# A nanobody against a helical face of nucleoside triphosphate pyrophosphatase

The nanobody covered a mostly helical surface of a Micrococcaceae nucleoside triphosphate pyrophosphatase, where alanines and other aliphatic residues lay among charged ones, and extended onto adjacent strands. Every structure and binding outcome described here was computed rather than measured.

Target sequence: MGSASPGRAAVLKAAGIAFSQQGSHVDEDAVVAAAAAEAQARLTPAAQAQLLAEAKAADVAQTLRSNPTGSRLVLGCDSVFEFEGVAYGKPHTPQAARKRWLSQRGREGVLHSGHCLIDLQTGQKATECVSSTVRFASVTDEELEAYIATGEPLPCAGAFTVDGRAAALIDGIEGDFHAVVGLSPAALRRMLNQLGLPLTLVWPR

Starting nanobody sequence: QLQLVESGGGLVQAGGSMRLSCAASRNDGIFYMGWHRQAPGKQRELVAKILLDTIYYADSVKGRFTISRDNTKNTVYLQMNSLKVEDTAVYYCAAVFILSKQKYWGQGTQVTVSS

Predicted structure:
């Protein structure tokens, strides 16, 4: 897996999927800018998530071809939050996180999680972007300030973690809950099947 | 390195159809694939491309040509319908890598449309 995200690792572990982590060296802004220039348009939030997932998978695959570890499969993932048609990344600061929440509380946005699965034996890939609606509670000012003070929302797209404290601040999800965390095991199963591989390949016994 | 191999070209009468294929030696790291063509005495021009979910066609082929991609087989296709003599050209497959942004070309396949 080409991700350092604790949330994605937890999803795979809970689903009984065998994996190892490998960091990627992708310059995300440069990749998005180059793709937008080639398309002569801004990329949609969903397209951004999928592009970055593919770039991360490609980077890890290149690394593993140069330094083989015996791994057969590479999974790249990336998530982008969309609100009112606009892609929002990590707020990084309390001020930005507050602004994000003041706009989104009591409303809904879309979390896009891109996936790219590469089979190193065949050079084939399967891709899927999983998009899910997130409905935010009408969070009070007191709750919001307490949440921001934890620091938890600052490194997260959309300023929330559905598998953390924001679990209490989200009224519902329409779509794939695990994709909102950052990775869909259901999408992984579908991508494995597209490559002619069974899910049991990654379920060790 | 990446190799692109075009196939499906040949001779066809005007009004006919033809399907081109481009097989890539791998598809990991490719963010777009497309078709270009070069008619005798003319510059190479874009015909169609796929970038993620976005498809583009040159005005001269809209409604007649369809591009599609099968990521699992590392292949992109160009279905050409209602062919005209003006479509006669060498058709080239192109691909661009995400990381290096390097553009690769196939050797080309000849399409000849007779009146």
């Amino acid at each position: 897996m080409g991700s350092a995200s604790p949330g994605r690792a937890a999803v795979l572990k809970a689903a009984g999927i065998a994996f190892s982590q490998q960091g990627s060296h992708v310059d995300e802004d440069a990749v998005v800018a180059a793709a937008a220039a080639e398309a002569q348009a801004r990329l949609t939030p969903a397209a951004q998530a999928q592009l970055l997932a593919e770039a991360k998978a490609a980077d890890v695959a290149q690394t593993l071809r140069s330094n083989p570890t015996g791994s057969r499969l590479v999974l790249g993932c990336d998530s982008v939050f969309e609100f009112e048609g606009v892609a929002y990344g990590k707020p990084h600061t309390p001020q930005a996180a507050r602004k994000r929440w003041l706009s989104q509380r009591g409303r809904e946005g879309v979390l896009h999680s891109g996936h790219c699965l590469i089979d190193l034996q065949t050079g084939q890939k399967a891709t899927e972007c999983v998009s899910s609606t997130v409905r935010f509670a009408s969070v009070t000012d007191e709750e919001l300030e307490a949440y921001i003070a934890t620091g938890e929302p600052l490194p997260c797209a959309g300023a929330f973690t559905v598998d953390g404290r924001a679990a209490a601040l989200i009224d519902g999800i329409e779509g794939d809950f695990h994709a909102v965390v950052g990775l869909s095991p259901a999408a992984l199963r579908r991508m494995l099947n597209q490559l002619g591989l069974p899910l049991t390949l990654v379920w060790p016994r | 390195q990446l190799q692109l191999v075009e196939s499906g070209g040949g001779l066809v009468q005007a009004g006919g159809s033809m399907r081109l294929s481009c097989a890539a030696s791998r598809n990991d790291g490719i963010f777009y694939m497309g078709w270009h063509r070069q008619a005798p005495g003319k510059q190479r021009e874009l015909v169609a491309k796929i970038l993620l979910d976005t498809i583009y066609y040159a005005d001269s082929v809209k409604g007649r040509f369809t591009i599609s991609r099968d990521n699992t087989k590392n292949t992109v296709y160009l279905q050409m319908n209602s062919l005209k003599v003006e479509d006669t050209a060498v058709y080239y497959c192109a691909a661009v890598f995400i990381l290096s942004k390097q553009k690769y070309w196939g050797q080309g396949t000849q399409v000849t449309v007779s009146s």

Numbering is sequential along each chain and follows no antibody scheme. Target residues are always labelled as such, and all others belong to the binder. Each variant was made from the best design so far and compared with it.

## CDR3 and its neighbours on the helices

Introducing G29R/K49P/L99H into the starting design sharply lowered its predicted affinity. G29 in CDR1 had grazed target A58, K49 in CDR2 had hydrogen-bonded to the backbone of target E38, and L99 in CDR3 had rested against target A58 and D59. The variant could not be placed reliably. Proline cannot donate lysine's hydrogen bond, but any of the mutations could have contributed.

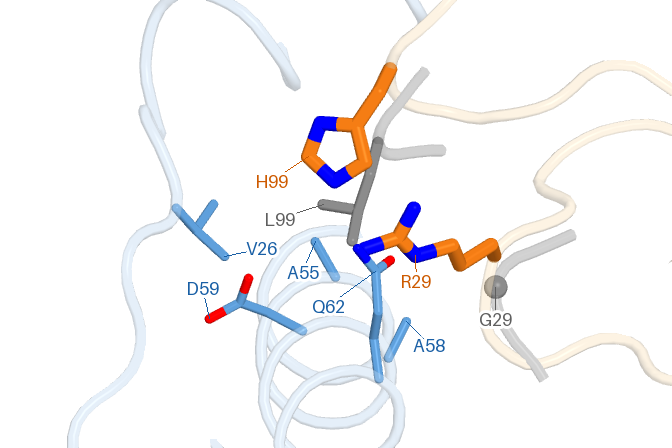
L99H and G29R laid onto the earlier design's pose near target A58 and D59, with old side chains gray, new ones orange and target residues blue. Here and below, any dashes link polar atoms that lie close in one sampled model; the text goes by what most predictions agree on, which may be fewer bonds.

My read on L99G alone was a predicted loss in affinity. Glycine removed the side chain that had covered target A58 and D59, and no dependable pose emerged. Lost nonpolar contact and a looser CDR3 were both plausible causes.

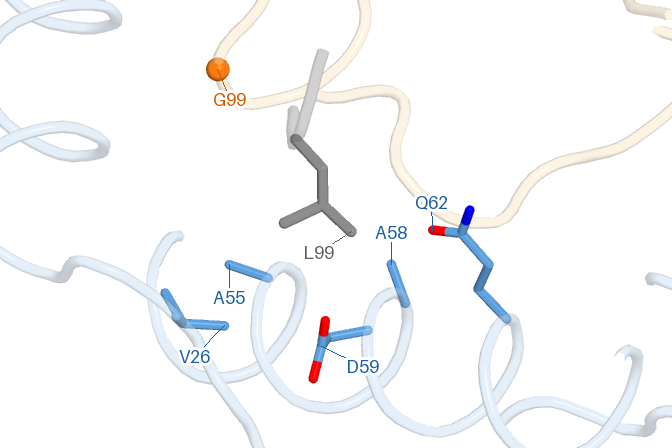
L99G beside target A55, A58, D59 and Q62.

I98G yielded a binder predicted to grip far less firmly than the starting design. In CDR3, I98 had nestled among target V31, L51, E54 and A55. The new arrangement was uncertain, but glycine presumably left this largely hydrophobic patch unfilled.

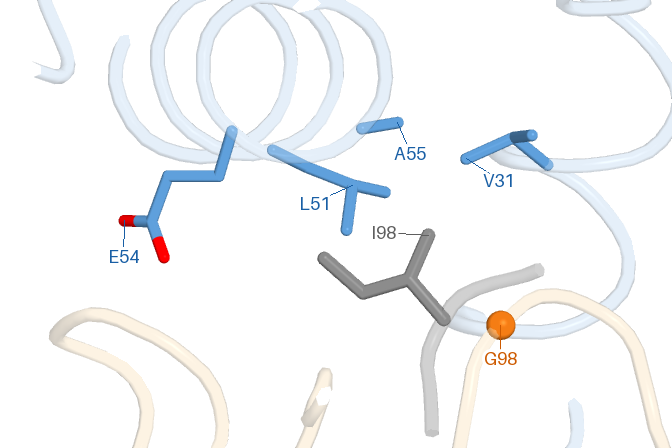
I98G among target V31, L51, E54 and A55.

With I98N introduced instead, binding was expected to weaken. Asparagine is close to isoleucine in size, but its polar amide probably suited target V31 and L51 poorly. No convincing pose was available to confirm this.

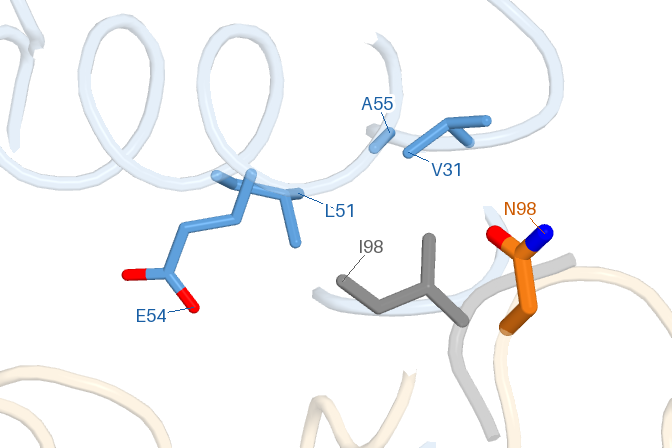
I98N among target V31, L51, E54 and A55.

## CDR1 and CDR2 across the strands and helices

Introducing D28E/L52F/L99F lowered the computed affinity. D28 in CDR1 had formed a salt bridge with target R65 and touched target I118. L52 in CDR2 had lain against target A47 and L51, and L99 against target A58 and D59. Each replacement kept the charge or hydrophobicity while adding size, which suggested a poorer fit, although the complex remained unresolved.

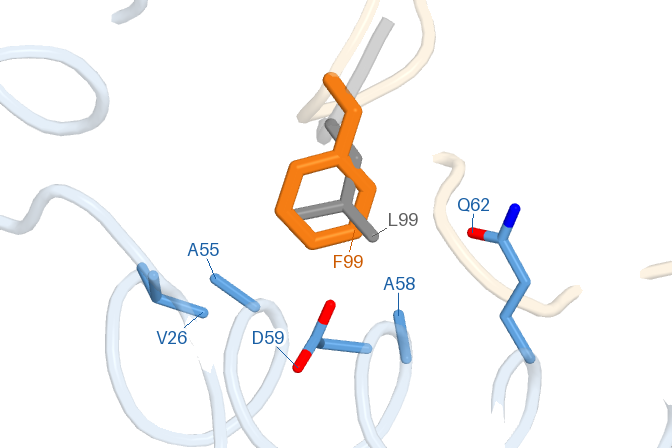
L99F beside target A55, A58, D59 and Q62.

I read G29Y/L52F/K101Y as a probable loss in predicted affinity. Aromatic rings replaced the glycine near target A58, the leucine on target A47 and L51, and the CDR3 lysine on target A34. Without a trustworthy pose, I could not tell which ring, if any, was tolerated.

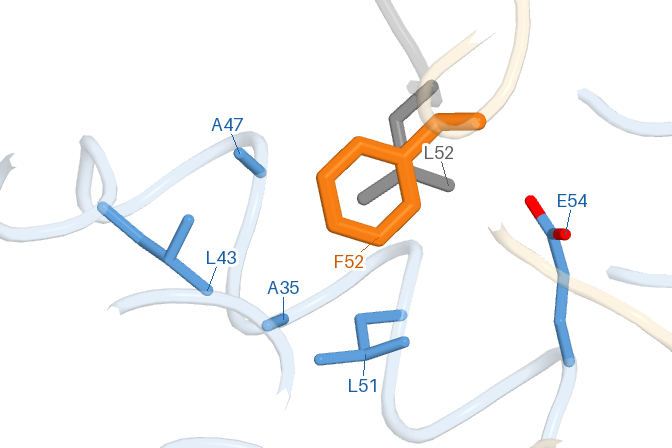
L52F near target L43, A47 and L51.

I30E gave a binder modelled to hold the target much less firmly. I30 in CDR1 had used its backbone to hydrogen-bond to target K125. Glutamate retains that backbone, so this contact did not explain the result, and the variant had no clear placement. A charge may have been unwelcome near target L51 and E54.

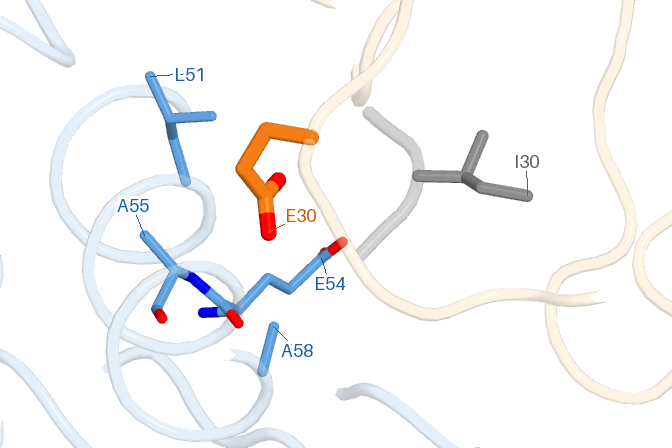
I30E near target L51, E54, A55 and A58.

When I30Y/F31L/L99N was introduced, predicted binding weakened. Beforehand, the I30 backbone had bonded to target K125, F31 in CDR1 had leaned on target E38, and L99 had covered target A58 and D59. The new contacts could not be established. The loss was consistent with a preference for leucine at 99, but did not isolate it.

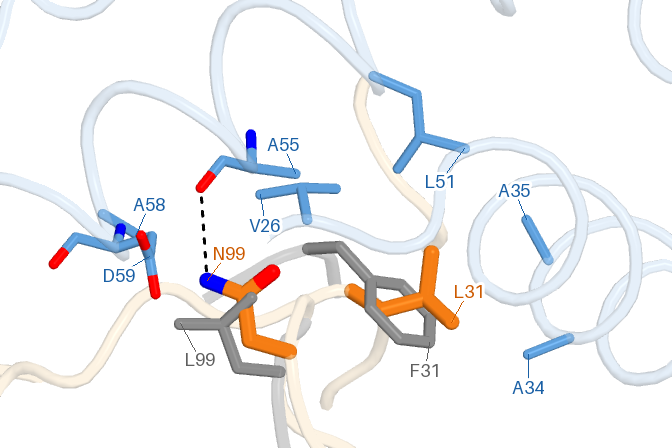
L99N and F31L with target A35, L51, A58 and D59.

Introducing L51D into CDR2 greatly reduced the predicted affinity. The binder's L51 had lain across target E38 and A39. Aspartate offered less nonpolar surface and would have brought a negative charge next to that glutamate, a likely reason why no reliable complex was found.

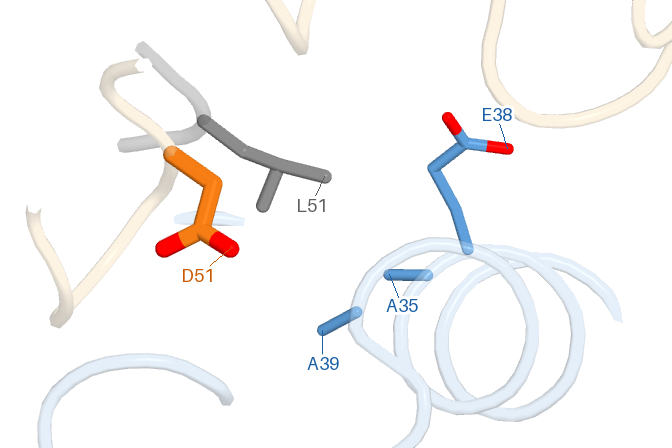
L51D beside target A35, E38 and A39.

My read on D28I was a large loss in computed affinity. Isoleucine might still have touched target I118, but it could not replace the salt bridge to target R65. Although the pose was uncertain, I inferred that the carboxylate mattered. The starting design remained the best design so far.

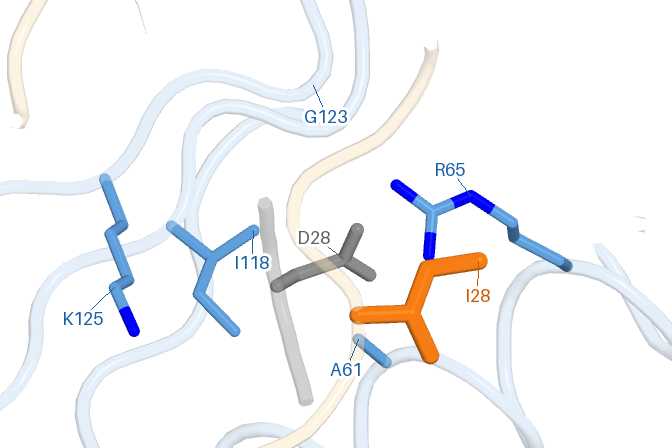
D28I laid onto the earlier design's pose near target R65, I118, G123 and K125.

## Around target A34, E38 and A39

Y32A yielded a binder predicted to grip more firmly, and it was carried forward. Y32 in CDR1 had pressed against target E38, whereas alanine made no persistent contact. D28 gained a backbone-to-backbone hydrogen bond with target G123, and Y56 reached target A39. Meanwhile, N27 lost its backbone hydrogen bond to target K125, and I98 lost touch with target L51. Removing the ring may have let the loops settle more comfortably.

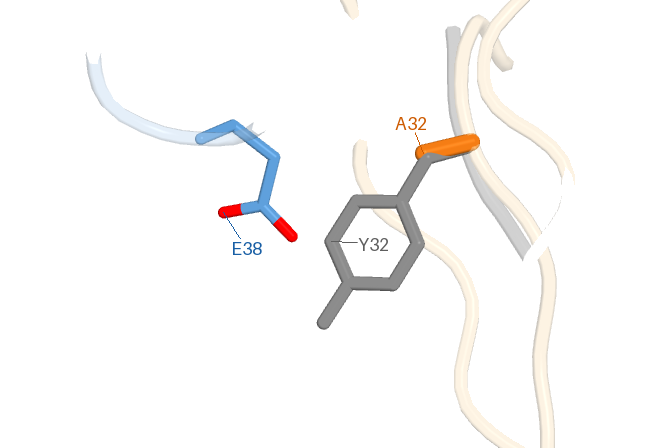
Y32A beside target E38.

With F31M/L51Y/L99I added to that design, binding was expected to weaken severely. F31 had contacted target A35, E38 and L51, the binder's L51 had covered target E38 and A39, and L99 had met target A58 and D59. No credible pose remained. All the replacements kept substantial nonpolar surface, so shape may have mattered, though no single mutation could be blamed.

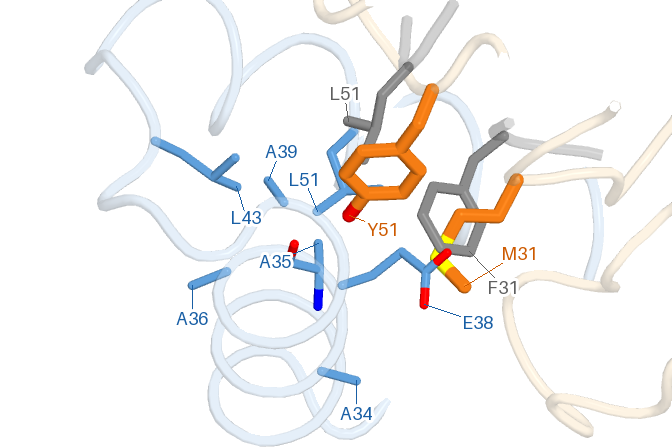
L51Y and F31M near target A35, E38, A39 and L51.

Introducing Y56F into CDR2 left predicted affinity about the same, and it was not retained. Either ring rested on target A39, suggesting that the hydroxyl added little. Framework residue T72 lost its backbone hydrogen bond to target Q124 without evident cost.

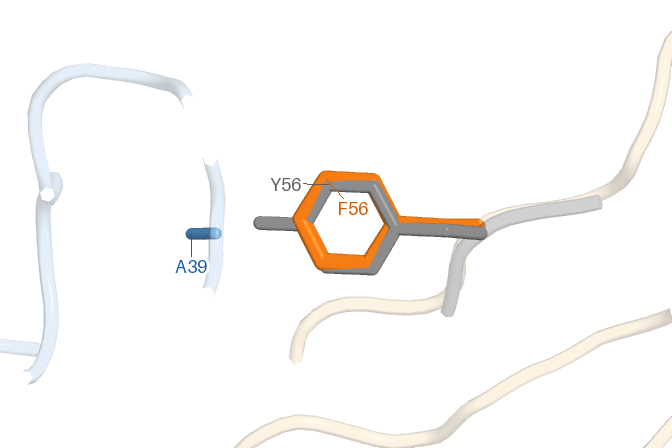
Y56F beside target A39.

I read F31V/V96I/K101M as a predicted gain in affinity, and it joined Y32A in the best design so far. The binder's V31 only skimmed target L51, giving up the broader contact of phenylalanine. In CDR3, I96 sat against target E38, which valine had scarcely reached, and M101 kept lysine's contact with target A34.

Elsewhere, R26 met target G123, N27 hydrogen-bonded to the backbone of target K125, and N74 hydrogen-bonded to target Q124. Y56 left target A39, and the T72 backbone bond to target Q124 disappeared. Better nonpolar coverage by CDR3 was a possible explanation, but the mutations were not tested separately.

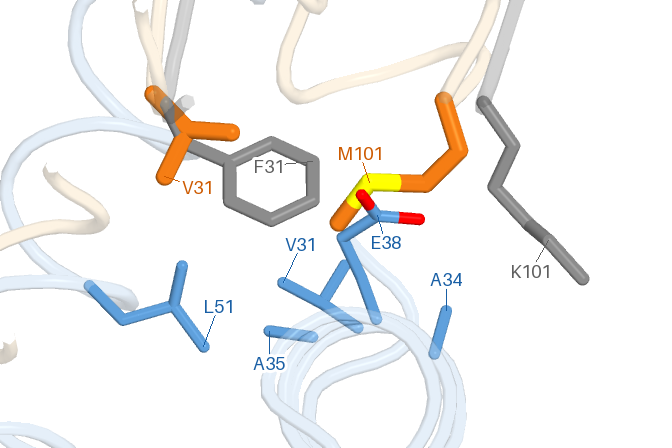
K101M and F31V among target V31, A34, E38 and L51.

R26E/L51F/I96V produced a binder modelled to grip far less firmly than the best design so far. R26 in CDR1 had touched target G123 while lying near the like charge of target R65. Glutamate might have paired with that arginine, yet it made no lasting contact. N27 also lost its bond to the backbone of target K125, and D28 lost its backbone bond and packing with target G123.

On the helices, F51 added target A35 to the leucine's contacts, while V96 again hardly reached target E38. The loosening of CDR1, of CDR3 or of both may have outweighed the extra contact.

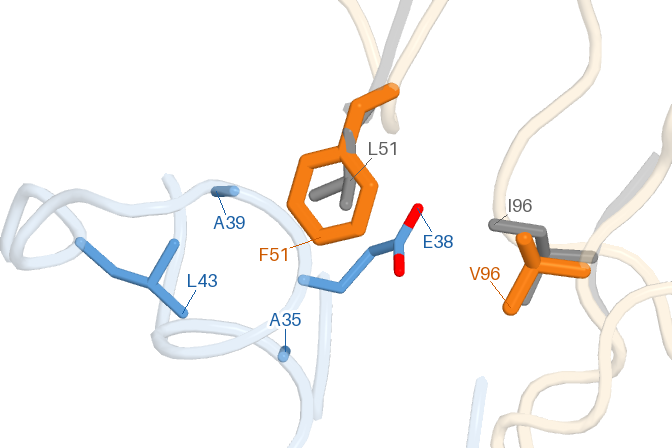
L51F and I96V near target A35, E38, A39 and L43.

When I96F was introduced, predicted binding improved, and the mutation was kept. Phenylalanine preserved the contact with target E38 and extended to target A34, probably because a broad ring could span neighbouring helical turns. The binder's V31 settled onto target L51, and T72 onto target Q124 and L195. The gain came even though R26 left target G123 and N27 lost its hydrogen bonds to the backbones of target G123 and K125.

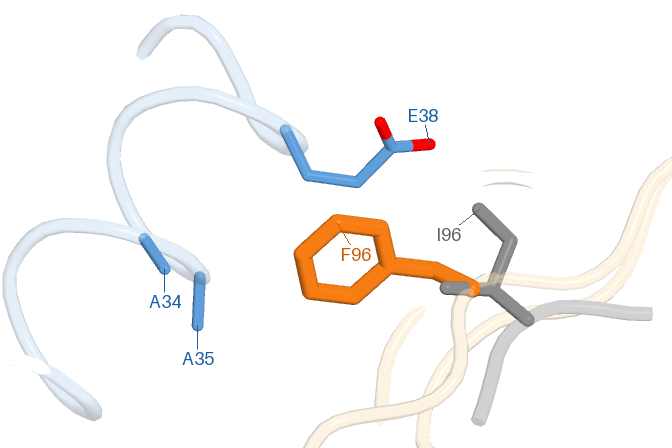
I96F beside target A34, A35 and E38.

Introducing A32V lowered the computed affinity, so alanine stayed. Valine pressed on target E38, which alanine had only brushed. K103 also packed against that glutamate, but K49 lost a salt bridge to it, and the binder's L51 exchanged it for target L43. I30 lost its backbone bond to target K125, and R69 approached the like charge of that lysine. As with tyrosine, bulk at 32 seemed to interfere with more useful contacts.

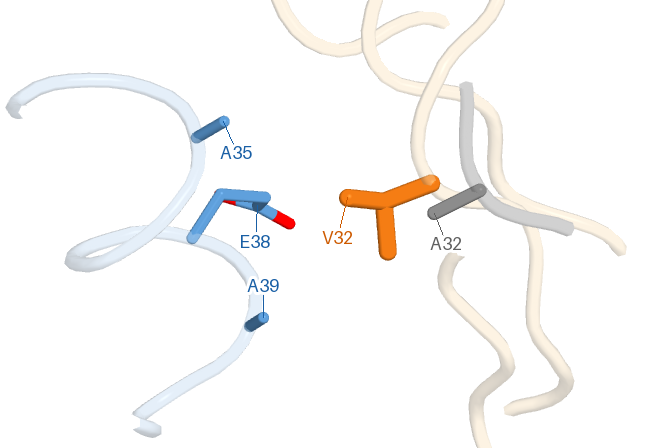
A32V beside target A35, E38 and A39.

## The whole interface

The best design overall carried F31V/Y32A/V96F/K101M and was predicted to bind far better than the start, with a confidently modelled interface.

Final nanobody sequence: QLQLVESGGGLVQAGGSMRLSCAASRNDGIVAMGWHRQAPGKQRELVAKILLDTIYYADSVKGRFTISRDNTKNTVYLQMNSLKVEDTAVYYCAAFFILSMQKYWGQGTQVTVSS

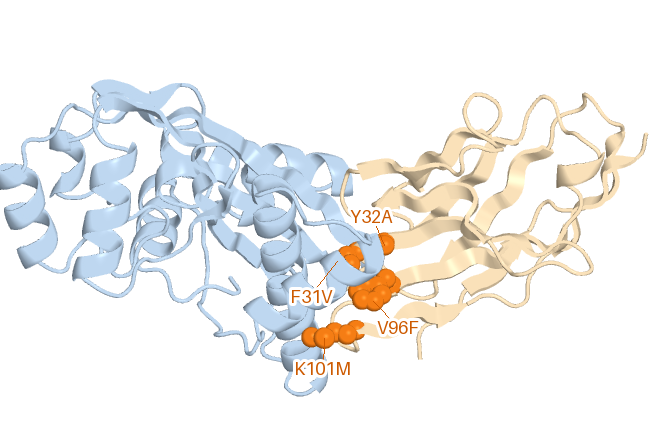
The final complex, with the target pale blue, the binder pale orange and side chains that differ from the start shown as orange spheres.

The predictions favored a hydrophobic CDR3 on the helices: an aromatic ring at 96 over target A34 and E38, isoleucine at 98 among target V31, L51 and A55, and leucine at 99 against target A58, D59 and Q62. M101, on target A30, V31 and A34, and the binder's V31 were supported only as part of a combined change. In CDR2, the predictions favored leucine at 51 and, less directly, at 52.

Complementary charges bordered this packing, with D28 paired to target R65, and K49 and K103 to target E38. Position 30, whose backbone bonded to target K125, fared best as isoleucine, and position 32 as a small alanine. The predictions argued against acidic residues at 30 or 51, loss of the aspartate at 28, glycine or a polar amide at 98, glycine at 99, and added bulk at 32.